# Designing a minibinder against two strands of a FecR domain

The target is a FecR protein domain-containing protein from Pseudomonadota. The site is made mostly of two target strands, N129–T130 with G133–R138 and R141–I146, and the short loops beside them. It poses a mixed chemical problem. Strand backbone is available for pairing, and I135, V137, V144 and I146 offer greasy surface. Among them sit threonines and the positive charges of R138, R141 and K145. A binder has to satisfy all of this at once.

The structures and outcomes below are computed, not measured: the effect of each sequence change is inferred from how a structure prediction model rates the interface.

Target sequence: MKRLFLPLCVGFGLTLSTAPFADDSVIGYIKTSTDETAIIEAGNKSKAGLGSAVHVGDIIKTDANGSAGLTLKDNTVLSIGPNTELKIEAYQFLPEQDRLELNASLLSGTLHYISGVIAKLKPEAVRLNTPTGVIAVRGTRFLVKIAE

Starting binder, a 94-residue minibinder: SYEIEINDASATRKDGFVIISLLLEVNGIKIEIEQEVDEDEVPGPDDPKPIEVIKIPDKDTDGVYIIEVYLYYEDGEVEIEIIIILVPESELNN

The two are predicted to dock like this:
């Protein structure tokens, strides 16, 4: 029987030297999705599944029966409903360097937003672009739906 | 122009929150917004009445509008600032 505590000590040096956990470009992960959810990254469309990594510039897109939820590294939760196109325009979460930014575009559909640490530390650093203007987020929970 | 109309507003208690629902029309496009306020931050247990929604241009920044939602209860007045809409005139579609 191998337990995390006791055999762990000998193998620790190996985990410190490996780069598998050093992907700084990932800003969050898909936590829920339906089969009709896609990620478009640099023009390449792929299915968004549980645990799919999200990067700046990614478009998360759902069809009429789709939904998805993602959690960003600062614990911001973005949930999208059917017929939705959400793009992550910019993201920075380096609070020690005062580099805080979340800029997203809701191009169509429905977004439910739950604030994370960026909004708590610097509310003006969170912006939601819509076809008709920008909604500045003030560390709140809100749902936005673009009609028609 | 940059017309902002408030077509509907309501507030009701649900699942530990007061859900403030707004139907806005910005330059002819309808935007539905629901803001969730922790019900511990407002008087209870009844839904607030009346609801007043005021659109205020920001005096220091052109194209910034503040939508203030006032929730009124028999025992007191609660002011809740929900939404800041930034519509810079240089970024408007006309």
């Amino acid at each position: 029987m191998k337990r995390l505590f006791l055999p762990l000590c000998v193998g620790f040096g190996l985990t410190l030297s490996t780069a598998p956990f050093a992907d700084d470009s990932v800003i969050g992960y898909i936590k829920t999705s339906t089969d009709e959810t896609a990620i478009i990254e640099a023009g390449n469309k792929s299915k968004a599944g549980l645990g799919s990594a999200v990067h700046v510039g990614d478009i998360i897109k759902t069809d009429a029966n789709g939904s998805a939820g993602l959690t960003l590294k600062d614990n911001t939760v973005l949930s999208i409903g059917p017929n939705t196109e959400l793009k992550i325009e910019a993201y920075q979460f380096l609070p020690e360097q005062d580099r805080l930014e979340l800029n997203a575009s809701l191009l169509s559909g429905t977004l439910h937003y739950i604030s994370g640490v960026i909004a708590k530390l610097k509310p003006e650093a969170v912006r939601l672009n819509t076809p008709t203007g920008v909604i500045a987020v003030r560390g709140t929970r809100f749902l936005v739906k673009i009609a028609e | 122009s940059y017309e902002i109309e408030i077509n509907d507003a309501s507030a009701t208690r649900k699942d530990g929150f007061v859900i403030i629902s707004l139907l806005l029309e910005v330059n002819g496009i309808k935007i539905e917004i629901e803001q969730e306020v922790d019900e511990d931050e407002v008087p209870g247990p009844d839904d607030p009445k009346p609801i007043e929604v005021i659109k205020i241009p920001d005096k220091d920044t052109d194209g910034v509008y503040i939508i203030e939602v006032y929730l009124y209860y028999e025992d007191g007045e609660v002011e809740i600032e929900i939404i800041i809409i930034l519509v810079p005139e240089s970024e408007l579609n006309n």

In the starting model, two binder strands do most of the work. On strand 3, K30, E32, E34 and E36 pair through their backbones with the target's A147, K145, L143 and R141. On strand 7, I84 and L86 pair with the target's A136 and V134. F17 and V26, on strand 2, lie against R141 and T132. This design is the first reference.

## I31D/E32Y

Step 1 makes two neighbouring substitutions on binder strand 3, I31D and E32Y. The variant ranks far lower in silico, so the reference stays. I31 sits lightly among the target's T130, T132, V144, K145 and I146, while E32 pairs with K145 and covers its side chain. The model no longer places the variant with confidence. Probably a charged aspartate suits the greasy part of this surface poorly, though E32Y may share the blame.

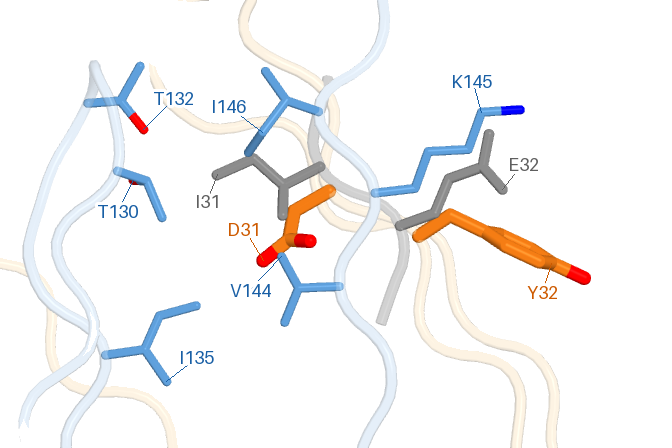
Close-up of I31D/E32Y laid onto the earlier design's pose, with the old side chains gray, the new ones orange and target residues including V144, K145 and I146 blue. Throughout, dashed lines are the polar contacts of just the one model drawn; some don't hold up in repeat predictions, and the text doesn't count them.

## I84V/E91R

Step 2 combines I84V on strand 7 with E91R in the C-terminal helix. It underperforms the reference by a wide margin and is dropped. I84 pairs with and packs against the target's A136; E91 has no steady target contact. Valine is only slightly smaller than isoleucine, and the contacts don't explain so large a fall, or which substitution causes it.

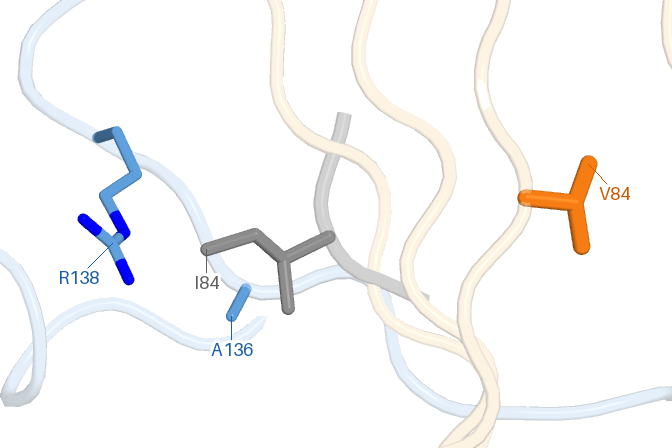
Close-up of I84V laid onto the earlier design's pose, with the target's A136 and R138.

## E36D/I83L

Step 3 tries E36D on strand 3 and I83L on strand 7. The pair ranks far below the reference, which is retained. E36 pairs with the target's R141 through its backbone, and its side chain packs there and forms a salt bridge. I83 only grazes I135. Aspartate keeps the charge but is shorter, so it may cover R141 less well. With no reliable pose for the variant, that remains a guess.

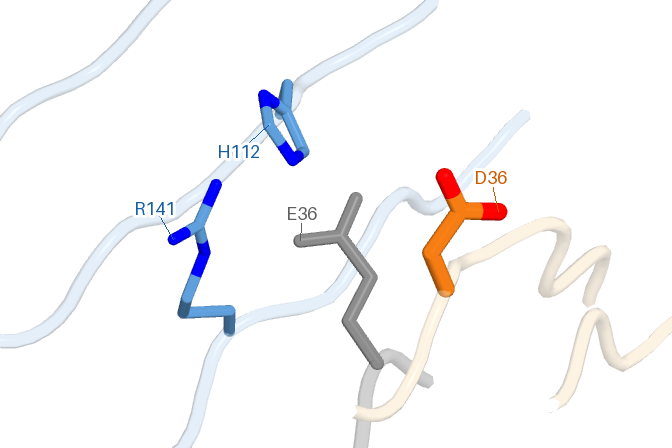
Close-up of E36D laid onto the earlier design's pose, with the target's H112 and R141.

## I31Q/Q35D

Step 4 returns to position 31 with I31Q, joined by Q35D on the same strand. In silico it falls far short, and the reference is unchanged. Glutamine is uncharged but still polar, and it replaces a side chain that borders V144 and I146. Loss of greasy character is a plausible reason here, as it was for aspartate. Q35D, beside the target's R141 and F142, clouds the comparison.

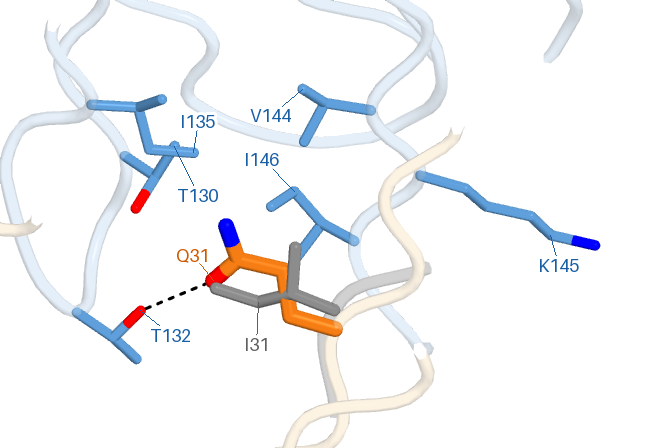
Close-up of I31Q, with the target's T130, T132, I135, V144, K145 and I146.

## E32D/I33L

Step 5 applies two mild substitutions, E32D and I33L. The result is again far worse than the reference, which holds its place. E32 pairs with and covers the target's K145; I33 lies lightly near I135, L143 and V144. Charge is kept at one position and greasiness at the other, yet the predicted pose becomes unreliable. The contacts don't say why such small changes cost so much.

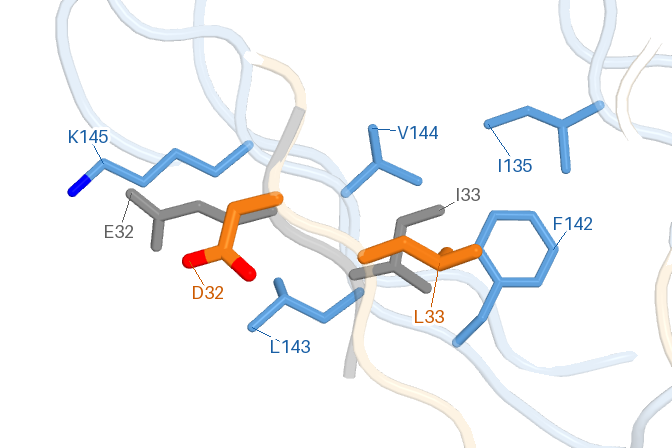
Close-up of E32D/I33L, with the target's I135, F142, L143, V144 and K145.

## V87T/P88L

Step 6 changes the end of strand 7 with V87T and P88L. This variant outperforms the reference in silico and becomes the new reference. Neither original residue has a steady target contact. Now T87 pairs through its backbone with the target's V134, and L88 lightly meets T132 and G133. Elsewhere, I83 pairs with R138, and I31 and I33 settle against I135. Removing proline, which restricts backbone pairing, may help the strand engage, but the two substitutions are not separated.

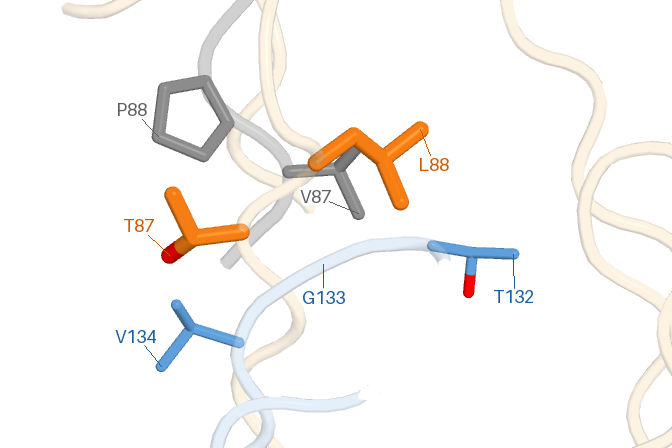
Close-up of V87T/P88L, with the target's T132, G133 and V134.

## V26T/I85M

Step 7 pairs V26T on strand 2 with I85M on strand 7. It ranks far lower, and both substitutions are discarded. T26 still packs on the target's T132, so that contact offers no explanation. On strand 7, the reference pairs I83 with R138, I85 with A136 and T87 with V134. In the variant, I83 pairs with A136 and M85 with V134, while T87 loses its partner. The strand appears to have slipped along the target, perhaps because long, flexible methionine fits differently from isoleucine.

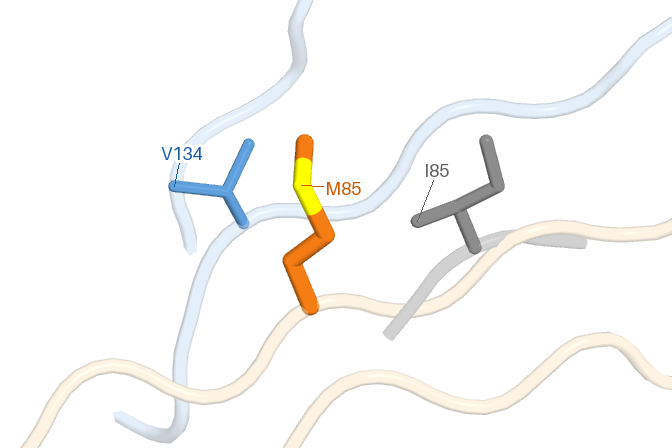
Close-up of I85M, with the old binder laid onto the new pose and the target's V134.

## L86V/E89K

Step 8 introduces L86V on strand 7 and E89K at the start of the helix. The variant ranks higher than the reference and replaces it. L86 packs on the target's I135; V86 touches I135 and V134 only lightly. E89 merely skims T132 and G133, whereas K89 bonds through its side chain to the backbone of P131, pairs with T132 through its own backbone, and packs there. I31 gives up its packing on I146. The new contacts favor lysine, whose long polar side chain suits exposed backbone, but no variant tests it alone.

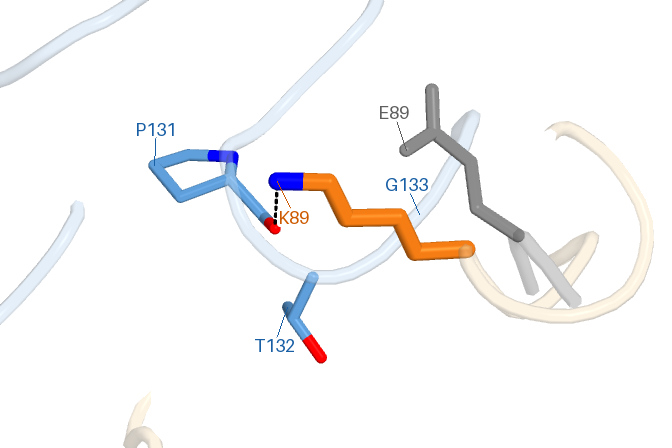
Close-up of E89K, with the target's P131, T132 and G133.

## I33P/L92V

Step 9 tests I33P in strand 3 and L92V in the helix. It does far worse in silico, leaving the reference as it was. I33 packs on the target's I135, and P33 has no steady contact. L92's light touch on V134 also goes. The whole pose shifts, and F17, V26 and I29 lose their packing on R141 and T132. Proline lacks isoleucine's larger greasy side chain and often disrupts strands, which probably contributes.

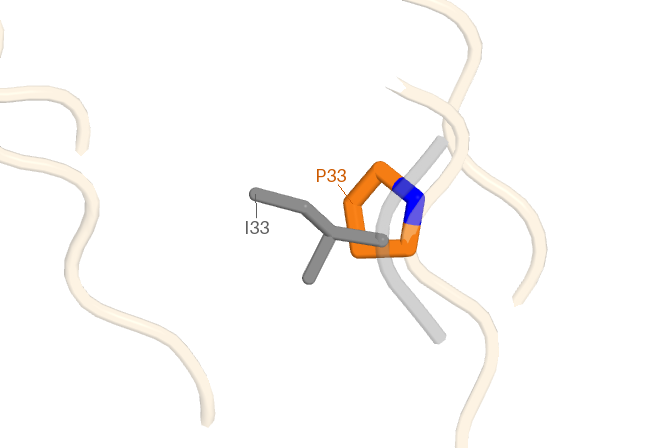
Close-up of I33P, with the old binder laid onto the new pose and no target residue close enough to be drawn.

## E34D/I83M

Step 10 joins E34D on strand 3 to I83M on strand 7. The predicted outcome is far poorer, and the reference carries on. E34 pairs with the target's L143 through its backbone; D34 has no steady contact. I83 pairs with and packs on R138, while M83 ends up against L143. The binder adopts a different pose, so these contacts describe a rearrangement without showing which substitution starts it.

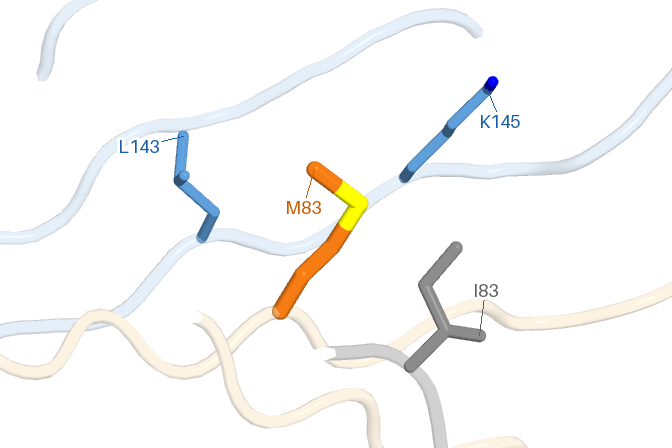
Close-up of I83M, with the old binder laid onto the new pose and the target's L143 and K145.

## E36F/L92A

Step 11 places phenylalanine at position 36 and alanine at 92. The variant ranks level with the reference, and neither substitution is carried forward. E36 now contacts the target's H112 as well as R141. F36 gives up H112 and the salt bridge but keeps the backbone pairing and packing with R141. A broad aromatic side chain can cover arginine, which may offset the lost charge. L92's faint contact with V134 disappears at no visible cost.

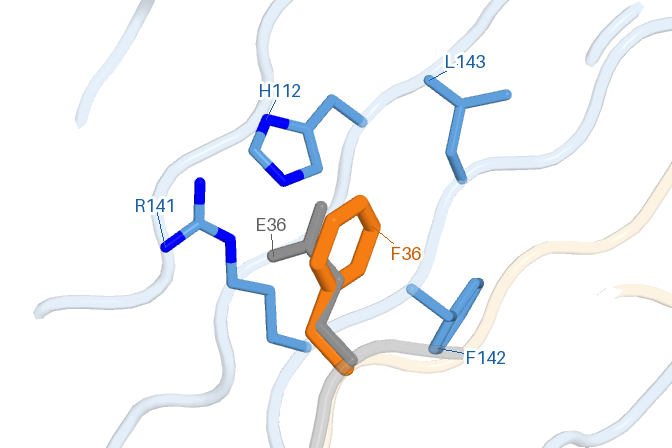
Close-up of E36F, with the target's H112, R141, F142 and L143.

## F17G/I33L

Step 12 substitutes F17G on strand 2 and I33L on strand 3. It ranks far below the reference, which remains in use. F17 packs on the target's R141, and glycine has no side chain to replace that cover. I33 packs on I135, and leucine has now appeared there in two poor combinations. Either change could be responsible, since the variant has no dependable pose.

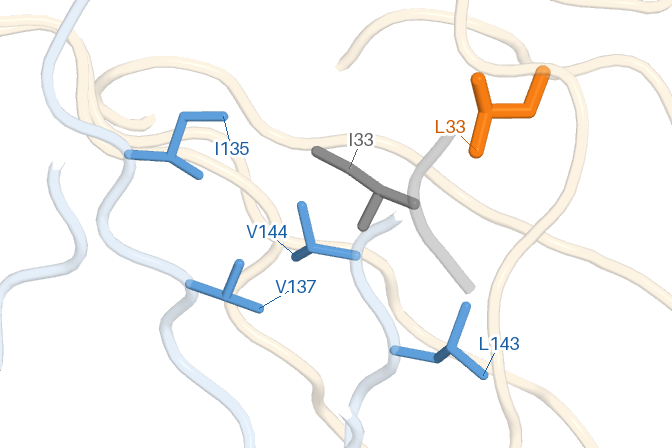
Close-up of I33L laid onto the earlier design's pose, with the target's I135, V137, L143 and V144.

## E36Y/L88F

Step 13 tries E36Y with L88F. In silico it matches the reference closely, so the reference is kept. Like phenylalanine, Y36 retains pairing and packing with the target's R141 while losing H112 and the salt bridge. F88 has no steady contact. I83 and I85 lose backbone pairings and I84 its packing on V137, while I31 regains I146. Aromatic cover of R141 may again compensate for lost charge; the contacts don't show how the strand 7 losses are absorbed.

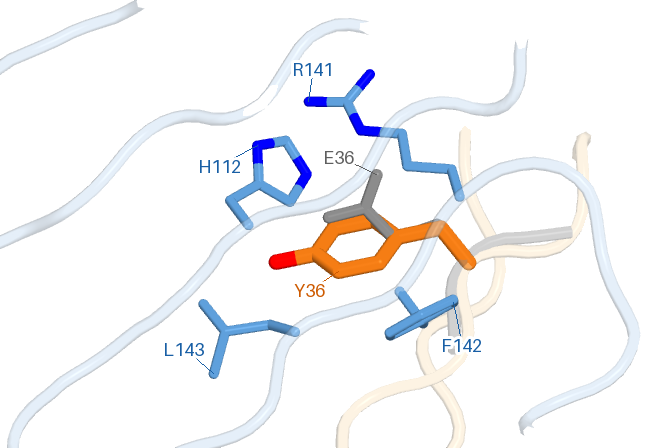
Close-up of E36Y, with the target's H112, R141, F142 and L143.

## Y2N/I29Q

Step 14 combines Y2N in the N-terminal loop with I29Q on strand 3. It outranks the reference and takes over that role. Residue 2 has no steady target contact before or after. I29 packs on the target's T132; Q29 keeps that contact, adds I146, and bonds through its side chain to the backbone of A147. N27 also packs on T132, and I31 on T130 and I146. Glutamine's polar end plausibly suits this strand end, though I29Q is not tested alone.

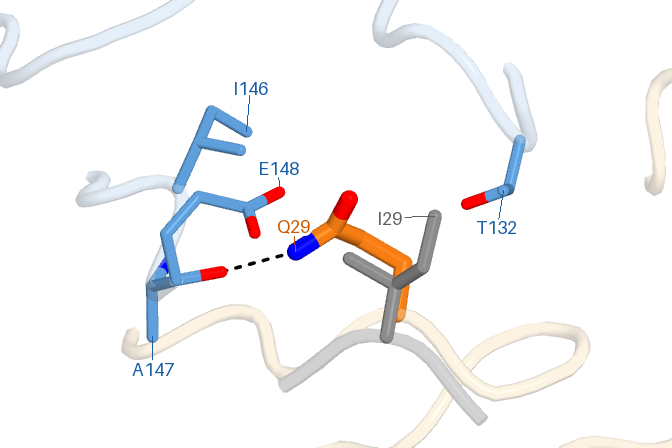
Close-up of I29Q, with the target's T132, I146, A147 and E148.

## E34V/Q35N

Step 15 substitutes E34V and Q35N in strand 3. The model separates it little from the reference, which stays. V34 keeps the backbone pairing with the target's L143 and adds packing on it, a reasonable match of greasy side chains. N35 still lies lightly along V137, G139, R141 and F142, without Q35's touch on R138. The added packing brings no clear predicted gain.

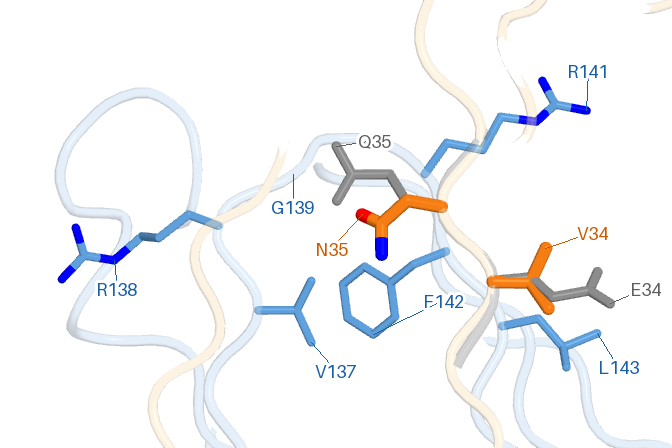
Close-up of E34V/Q35N, with the target's V137, R138, G139, R141, F142 and L143.

## K30P/Y70K

Step 16 places proline at position 30 and lysine at 70. The variant performs on a par with the reference and is not adopted. P30 keeps K30's backbone bond to the target's A147 and packs on it too, which may be why proline is tolerated here. Residue 70, on strand 5, has no steady contact in either form.

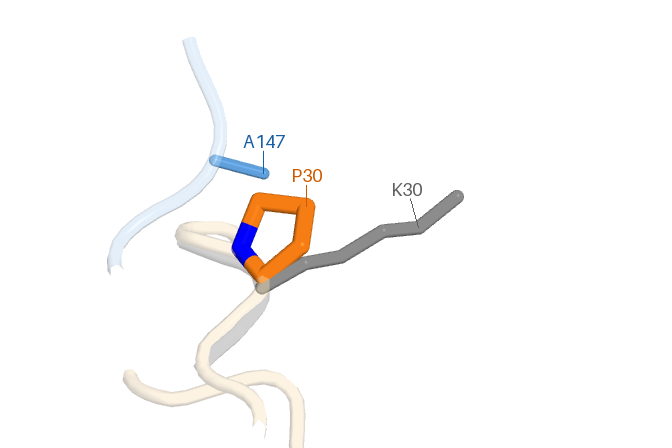
Close-up of K30P, with the target's A147.

## The final design

The best design is the one from step 14, carrying Y2N, I29Q, L86V, V87T, P88L and E89K. It ranks far higher than the start in silico, with a confident predicted interface.

Final sequence: SNEIEINDASATRKDGFVIISLLLEVNGQKIEIEQEVDEDEVPGPDDPKPIEVIKIPDKDTDGVYIIEVYLYYEDGEVEIEIIIIVTLKSELNN

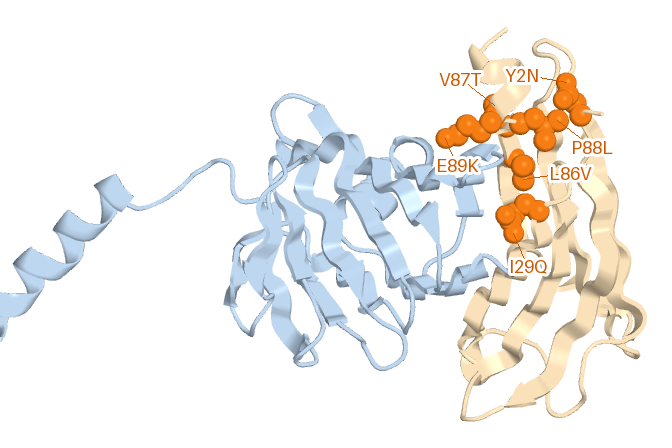
The whole final complex, with the target pale blue, the binder pale orange and the side chains that differ from the start shown as orange spheres.

## What this target wants from a binder

The predictions favor two well-seated binder strands. On strand 3, residues 30, 32, 34 and 36 pair with the target's A147, K145, L143 and R141. On strand 7, residues 83, 85 and 87 pair with R138, A136 and V134.

Between these pairings, keep greasy side chains at 31 and 33, facing I135 and its neighbours. Aspartate and glutamine at 31, and leucine and proline at 33, all fare badly, though always alongside another change. Isoleucine is also the safer choice at 83, 84 and 85, with the same caution.

Position 36 should cover R141: glutamate, phenylalanine and tyrosine all serve, while the shorter aspartate appears in a poor pair. At 34, valine is tolerated where the backbone pairing survives. F17 probably helps cover R141 as well.

At the edges, polar side chains that reach target backbone look useful: glutamine at 29 toward A147, and lysine at 89 toward the T130–P131 stretch. Threonine and leucine at 87 and 88 accompany better strand pairing.

Avoid polar groups facing the greasy patch, and don't assume that a mild substitution within the paired strands is safe. All of this is what the model favors; whether any of these designs binds is unknown.